Our target was a ComF family protein from Pseudomonadota, possibly just one domain of it. The site was a largely hydrophobic patch of helices and loops, edged with charged side chains.

Here is the target: MRRCGACLGQEVALDLSVAGVDYGFPWNELLQQFKFGGRPELAELLLDRLDAALDDARPPAPDWLLPVPLALPRLRERGYNQSWELARRMARRRGLRCDARLLLRLRDTPHQIALPAAQRASNMRGAFAVEPLRLAELRGRSVALVDDVMTTGATLRELARVLRAAGVIHVQAWIIARTPLPP

And here is the starting design, a 93-residue minibinder: MSEEDKELEKEVKEIVDQVLEKADSPEEAIEEVAREVKKRLRGKDFAFKLAVGYLIVRYVAERAMKEPESKLKAGFLNLRKPMKAFTELMKKS

This is the structural model for those sequences.
């Protein structure tokens, strides 16, 4: 067989992604207040941008809208998961199912931008899982992952790998802001 | 940068300069930022105006912290209060 660990990671790329804005002036200031300024109400303004992008792209409707999970130490420090705040509001807007606990983050990984590209993929392996008692809820289903900022996409690709291993048949990402790849 | 981005950057710098010149207190500074954002960015959506205003507040703070005699320093040591005040002013018509 032609499958290897690195090949499996590459085989589970996202089916598509939609970003509301490019990360940068002036949107980075709004995102900073949302993420670190204690301003969860800014989620609605950020989602207006993502909604416009979704209306234009017209992606397939997912069965599940799931937040990128935050590691427990980060959640304790920050007090909330920004991606859950986005996911739950977007799910309400669009009449979609969502759940904060179906996807688990098992370890806190280092900042991805500081690593070489090849090392970023291997760094993410083992970081995520589907809640073991709930695997049947995802089998044969489609998922959209929600996050505030996508930099390299390594987190989203590893989550896609984990979801496909659980029997998910389509994985997309709905992101407030995407950064350009470094040169 | 696009021509639109360059024009926006110029507007931001002009507001920062104007606020630093005119305001005698942190409260006055935030009021001036809100007034100028509403005036100069009329026609932009609310999220865009908030984002630009947050950048302006940050620049005002950075410039004020560099001036030894600035009346604004104490109000901008922590940006949470000025950012909240700006947001509340932008919600008012």
């Amino acid at each position: 067989m032609r499958r290897c660990g690195a090949c499996l990671g590459q085989e589970v790329a996202l089916d598509l992604s939609v970003a509301g804005v490019d990360y940068g002036f002036p949107w980075n200031e709004l995102l900073q207040q949302f993420k670190f300024g204690g301003r969860p109400e800014l989620a609605e303004l950020l989602l207006d941008r993502l909604d416009a992008a979704l209306d234009d792209a017209r992606p397939p409707a997912p069965d599940w809208l799931l937040p990128v999970p935050l590691a427990l130490p980060r959640l304790r420090e920050r007090g909330y998961n920004q991606s859950w705040e986005l996911a739950r509001r977007m799910a309400r807007r669009r009449g979609l199912r969502c759940d904060a606990r179906l996807l688990l983050r098992l370890r806190d990984t280092p900042h991805q931008i500081a690593l070489p590209a090849a090392q970023r993929a291997s760094n993410m392996r083992g970081a995520f899982a589907v809640e073991p008692l709930r695997l049947a809820e995802l089998r044969g289903r489609s998922v959209a992952l929600v996050d505030d900022v996508m930099t390299t996409g390594a987190t989203l690709r590893e989550l896609a790998r984990v979801l496909r291993a659980a029997g998910v048949i389509h994985v997309q990402a709905w992101i407030i802001a995407r950064t350009p790849l470094p040169p | 940068m696009s021509e639109e981005d360059k024009e926006l950057e110029k507007e931001v710098k002009e507001i920062v300069d104007q606020v630093l010149e005119k305001a005698d207190s942190p409260e006055e500074a935030i009021e001036e930022v809100a007034r100028e954002v509403k005036k100069r960015l009329r026609g932009k959506d609310f999220a865009f105006k908030l984002a630009v205003g947050y950048l302006i507040v940050r620049y005002v703070a950075e410039r004020a912290m560099k001036e030894p005699e600035s009346k604004l320093k104490a109000g901008f040591l922590n940006l949470r209060k000025p950012m909240k005040a700006f947001t509340e002013l932008m919600k008012k018509s």

The binder's third helix lay across the target's Phe25, Pro26, Trp27, Leu30, Leu42 and Leu45, with salt bridges to Glu29 and Arg49 on either side. Each step was built on, and compared with, the best design so far, which I'll call the parent sequence. All the structures and effects you'll hear about came from computation, with nothing measured by experiment.

## Step 1: A47R

With A47R, the binder was predicted to be looser than the parent sequence. Ala47 had only grazed the target's Trp27, Leu30 and Leu45, and the variant had no reliable pose. A long, charged arginine probably suited that greasy spot badly.

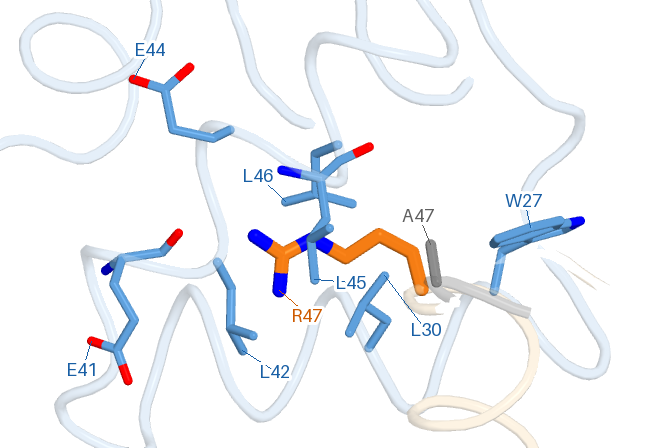
A47R overlaid on the earlier pose near the target's Trp27, Leu30 and Leu45, with the old side chain gray, the new one orange and target residues blue. Only one of the repeated predictions is pictured each time, with dashes for its possible hydrogen bonds; a bond that most other predictions lack is treated as absent in the text.

## Step 2: F48V, A51R, Y54R

The computed effect of F48V, A51R and Y54R on binding was detrimental. Phe48 had rested on the target's Pro26 and Trp27, Ala51 on Pro26, and Tyr54 on Leu30, Gln33 and Leu42. Trading two rings away and adding two charges left the placement uncertain, though I can't single out one replacement.

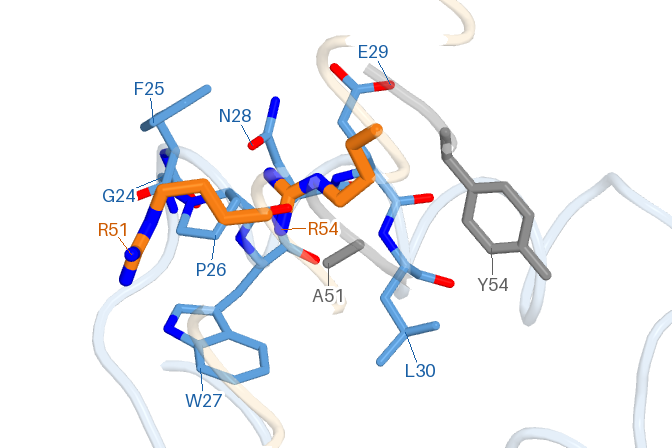
Y54R and A51R overlaid on the earlier pose, with the target's Pro26, Glu29 and Leu30.

## Step 3: A47P, F48Y, A51R

A47P, F48Y and A51R together likely made a poorer binder. All three positions had faced the target's Trp27 or Pro26, and no trustworthy complex emerged. Proline can disrupt a helix and arginine needs room, so either might have contributed.

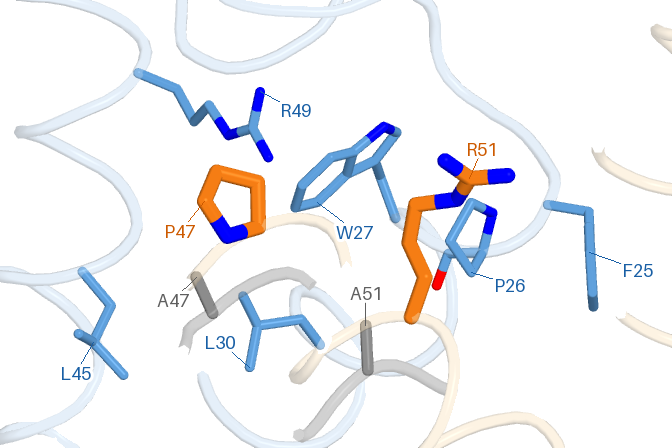
A47P and A51R overlaid on the earlier pose, near the target's Pro26 and Trp27.

## Step 4: Y54Q

For Y54Q, the predicted result was a loss in binding. Tyrosine had spread over the target's Leu30, Gln33 and Leu42, while the glutamine variant could not be placed with confidence. Presumably the broad ring was missed.

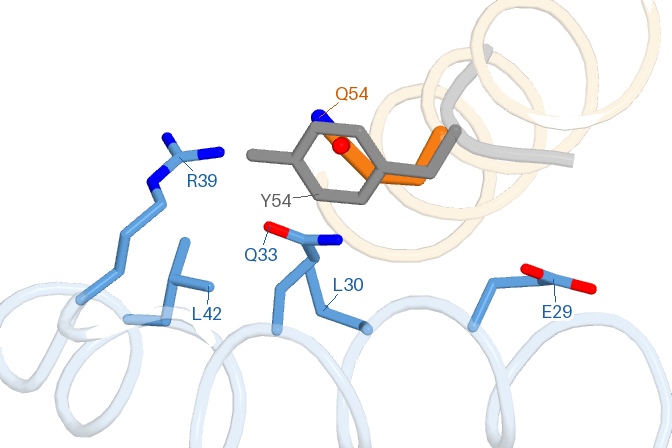
Y54Q beside the target's Leu30, Gln33 and Leu42.

## Step 5: D45N, F48W, T87I

In the model, the variant with D45N, F48W and T87I seemed to bind less strongly, and its pose was doubtful. Asparagine removed the charge that Asp45 had paired with the target's Arg49, tryptophan enlarged the ring by Pro26 and Trp27, and Thr87 had held no steady contact. Their effects could not be separated.

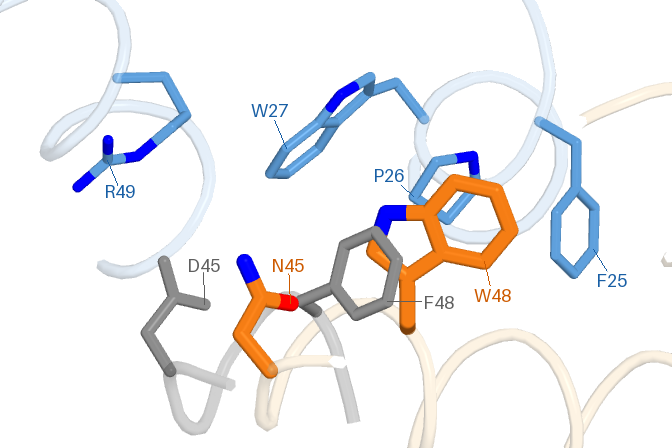
F48W and D45N with the target's Pro26, Trp27 and Arg49.

## Step 6: A51Y

A51Y gave a binder expected to be looser. Alanine's methyl group had sat against the target's Pro26, and with tyrosine there was no convincing arrangement. I'd infer that the space was too small for a ring.

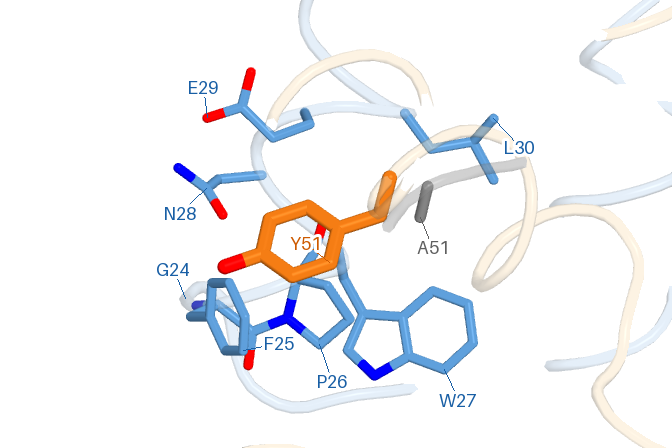
A51Y overlaid on the earlier pose, by the target's Pro26 and Trp27.

## Step 7: Y54I

The modelled effect of Y54I was unfavorable. Isoleucine was hydrophobic, like the target's Leu30 and Leu42 beneath the old ring, yet the binder's placement became unreliable. Taken with glutamine, this suggested that tyrosine's reach and shape mattered.

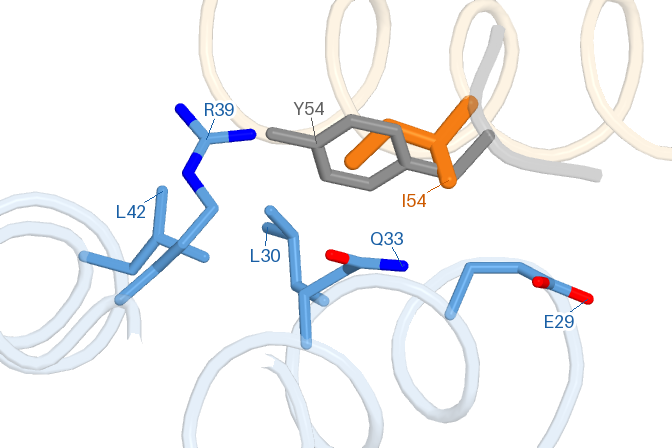
Y54I near the target's Leu30, Gln33 and Leu42.

## Step 8: F48Y, L50I, L55R

F48Y, L50I and L55R were predicted to yield a poorer binder, without a settled pose. Phe48 had met the target's Pro26 and Trp27, Leu50 its Leu45, and Leu55 its Phe25 and Glu29. Arginine might have paired with that glutamate, but the combination showed no benefit.

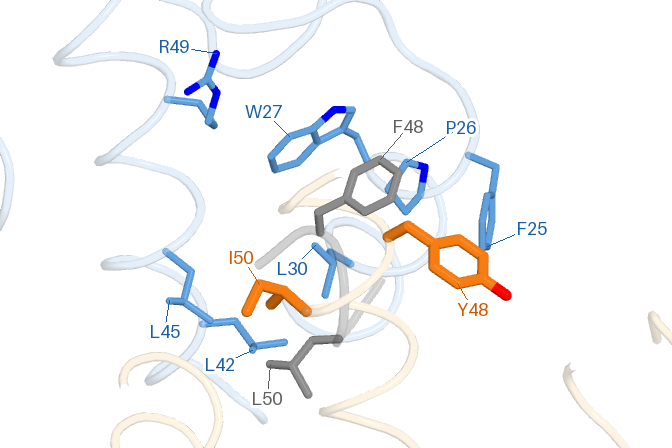
F48Y and L50I with the target's Pro26, Trp27 and Leu45.

## Step 9: A51L, R58H, T87E

A51L, R58H and T87E produced a computed loss in binding, and the complex was uncertain. Leucine added bulk by the target's Pro26, while histidine was a poor stand-in for Arg58's salt bridge to Glu29. Either could have mattered; position 87 had made no lasting contact.

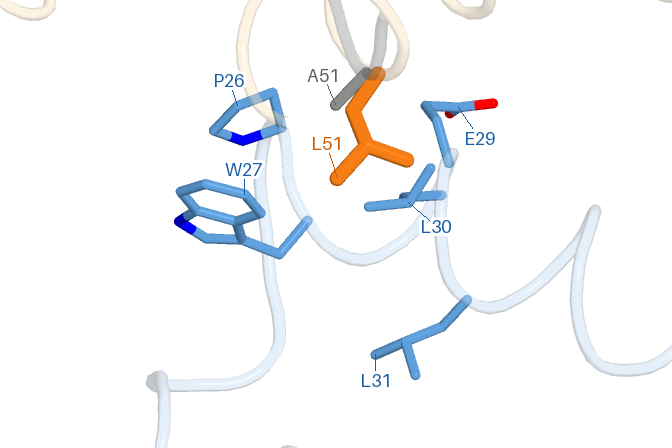
A51L overlaid on the earlier pose, near the target's Pro26, Trp27 and Leu30.

## Step 10: A51L, R58M, T87S

The variant carrying A51L, R58M and T87S was also predicted to bind less strongly. Methionine had no charge to offer the target's Glu29, and leucine again may have crowded Pro26. With no dependable pose, the causes stayed entangled.

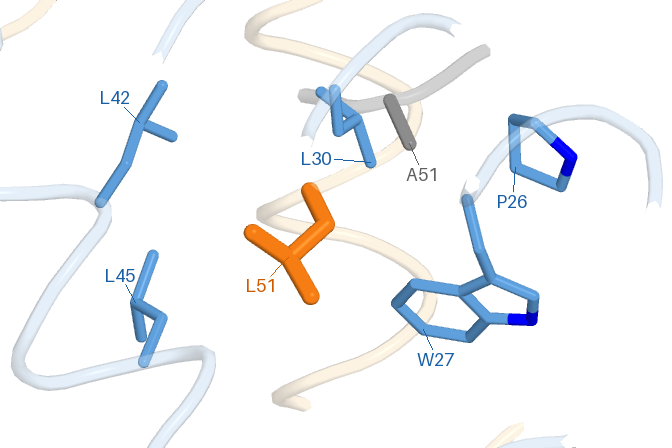
A51L among the target's Pro26, Trp27 and Leu30.

## Step 11: L8F, L50I, V57F

With L8F, L50I and V57F, the binder was predicted to be far tighter, and it became the parent sequence. Phe8 lay against the target's Phe25, as leucine had. Ile50 only brushed Leu45, and position 57 still had no steady contact.

Elsewhere, the binder's Asp5 and Phe48 reached the target's Phe25, and Tyr54 gained a hydrogen bond to Glu41. Phe48 left Trp27, and the Asp45 salt bridge to Arg49 disappeared. The binder may have reseated itself, but no single replacement can take the credit.

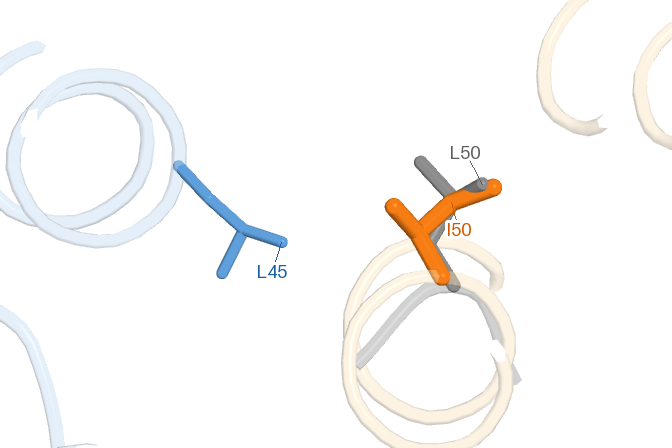
L50I by the target's Leu45, with the old binder laid onto the new pose.

## Step 12: A47W, A51L, Y54F

The expected effect of A47W, A51L and Y54F was severely detrimental, and no credible pose remained. Two larger side chains replaced alanines that had fitted against the target's Trp27, Arg49 and Pro26. Phenylalanine also lacked the hydroxyl for Tyr54's hydrogen bond to Glu41. Crowding and that missing bond were both plausible causes.

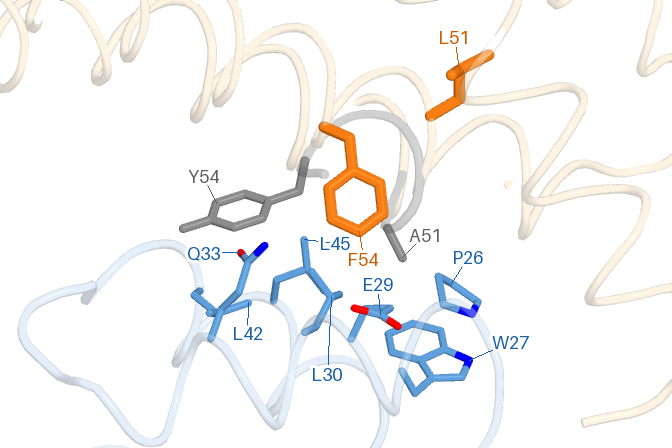
Y54F and A51L overlaid on the earlier pose, with the target's Pro26, Leu30 and Leu42.

## Step 13: F8D

F8D gave a better binder by prediction and was carried forward. Aspartate touched the target's Phe25 just as phenylalanine had, while the binder's Val52 lost contact with that ring. These contacts don't explain the gain, but position 8 evidently did not need an aromatic side chain.

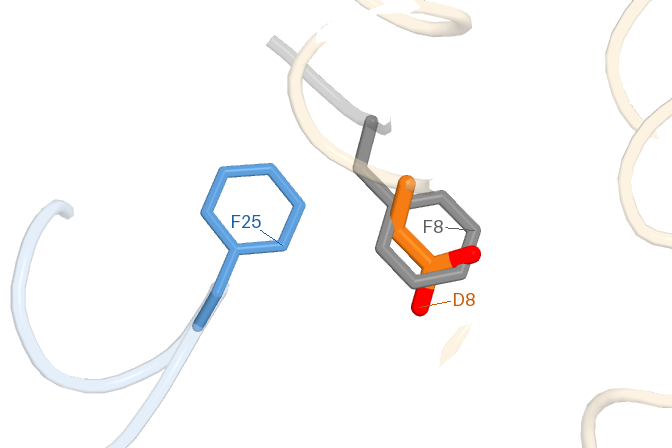
F8D against the target's Phe25.

## Step 14: L79K

For L79K, the modelled result was a loss relative to the parent sequence. Leu79, in a binder loop, had skimmed the target's Glu41. Lysine instead ended up close to Arg39, where the two positive charges probably repelled each other.

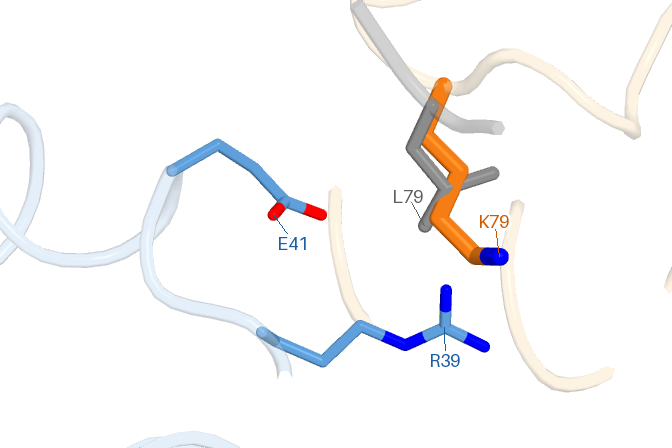
L79K with the target's Arg39 and Glu41.

## Step 15: Y54L, L55P, Y59H

The variant with Y54L, L55P and Y59H seemed, computationally, to bind far less strongly, and could not be placed reliably. Tyr54 had covered the target's Leu30, Leu42 and Leu45 and bonded to Glu41; Leu55 had spanned Phe25, Pro26, Glu29 and Leu30; Tyr59 had only grazed Glu29. Losing the central ring and putting proline mid-helix were both likely liabilities.

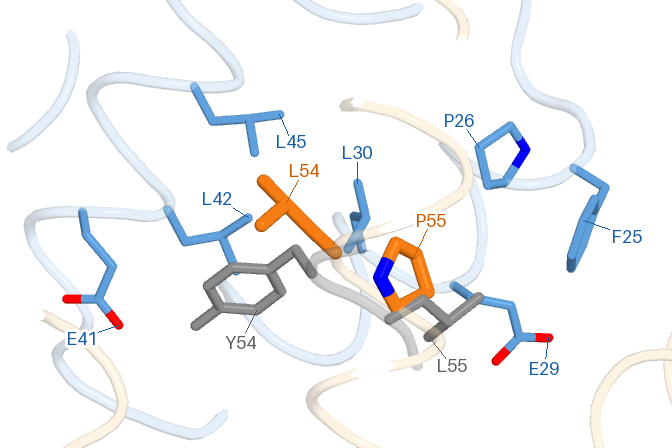
Y54L and L55P overlaid on the earlier pose, near the target's Phe25, Leu30 and Leu42.

## Step 16: V52Y

V52Y was predicted to leave the binder far looser. Valine had touched the target's Pro26, and tyrosine reached Phe25 as well. But the binder's Phe48 shifted off Phe25 and onto Trp27, so the new ring may have displaced a better interaction.

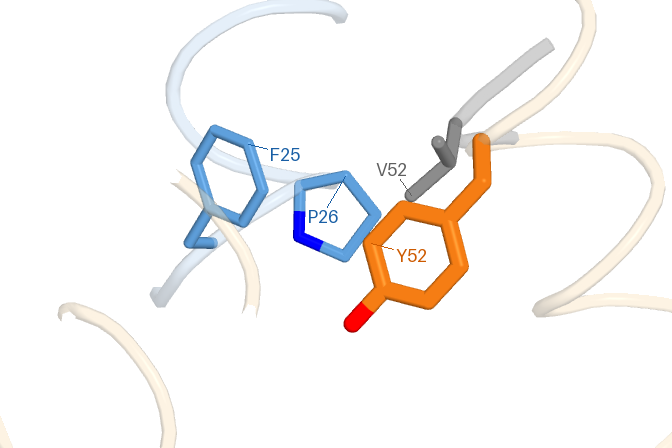
V52Y beside the target's Phe25 and Pro26.

## Step 17: F48W

The computed effect of F48W was about neutral, so the parent sequence stayed. Tryptophan rested on the target's Phe25 and Pro26, as phenylalanine had. Apparently the larger ring fitted here but added little.

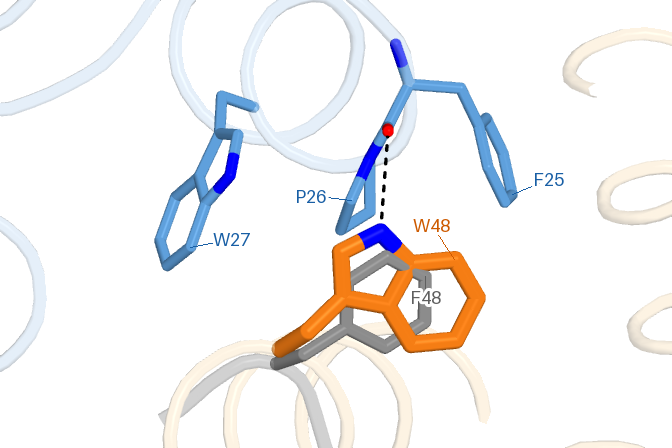
F48W with the target's Phe25, Pro26 and Trp27.

## Step 18: A51I

A51I likely made a much poorer binder. Alanine had nestled against the target's Pro26 and Trp27, and isoleucine left no convincing complex. Every larger residue tried here, alone or in combination, had fared worse, which pointed to a tight space.

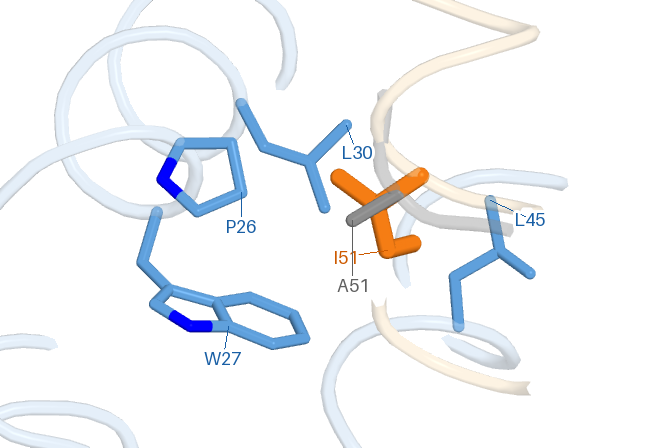
A51I near the target's Pro26, Trp27 and Leu30.

## The final design

The best design came from step 13 and differed from the start by L8D, L50I and V57F. It had a confidently modelled interface and was predicted to bind far better than the starting design.

Here is its sequence: MSEEDKEDEKEVKEIVDQVLEKADSPEEAIEEVAREVKKRLRGKDFAFKIAVGYLIFRYVAERAMKEPESKLKAGFLNLRKPMKAFTELMKKS

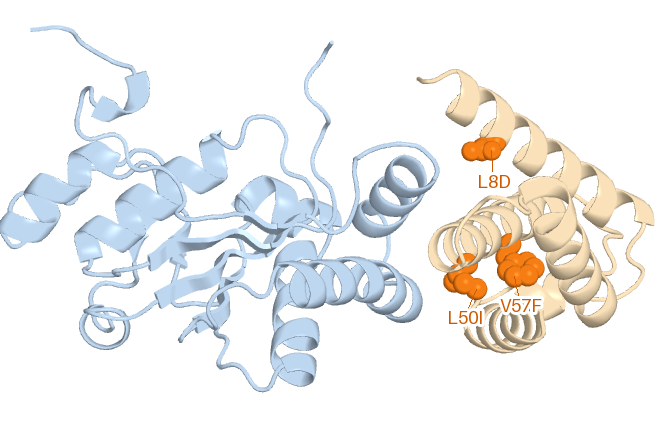
The final complex, with the target pale blue, the binder pale orange and side chains that differ from the start as orange spheres.

So what did this target want? The predictions favored a binder helix lying close against its hydrophobic patch. That meant alanine at binder positions 47 and 51, and a compact valine at 52 beside the target's Pro26. Position 48 took phenylalanine or tryptophan over Phe25 and Pro26. Position 54 favored tyrosine, with its ring on the target's leucines and a hydrogen bond to Glu41. Leu55 linked Phe25 to Leu30, though it was never replaced alone.

On the binder's first helix, positions 5, 8, 9 and 12 also met the target's Phe25, with aspartate preferred to phenylalanine at 8. The predictions argued against bulk at 47, 51 or 52, against giving up Tyr54, and against a positive charge at 79, near the target's Arg39.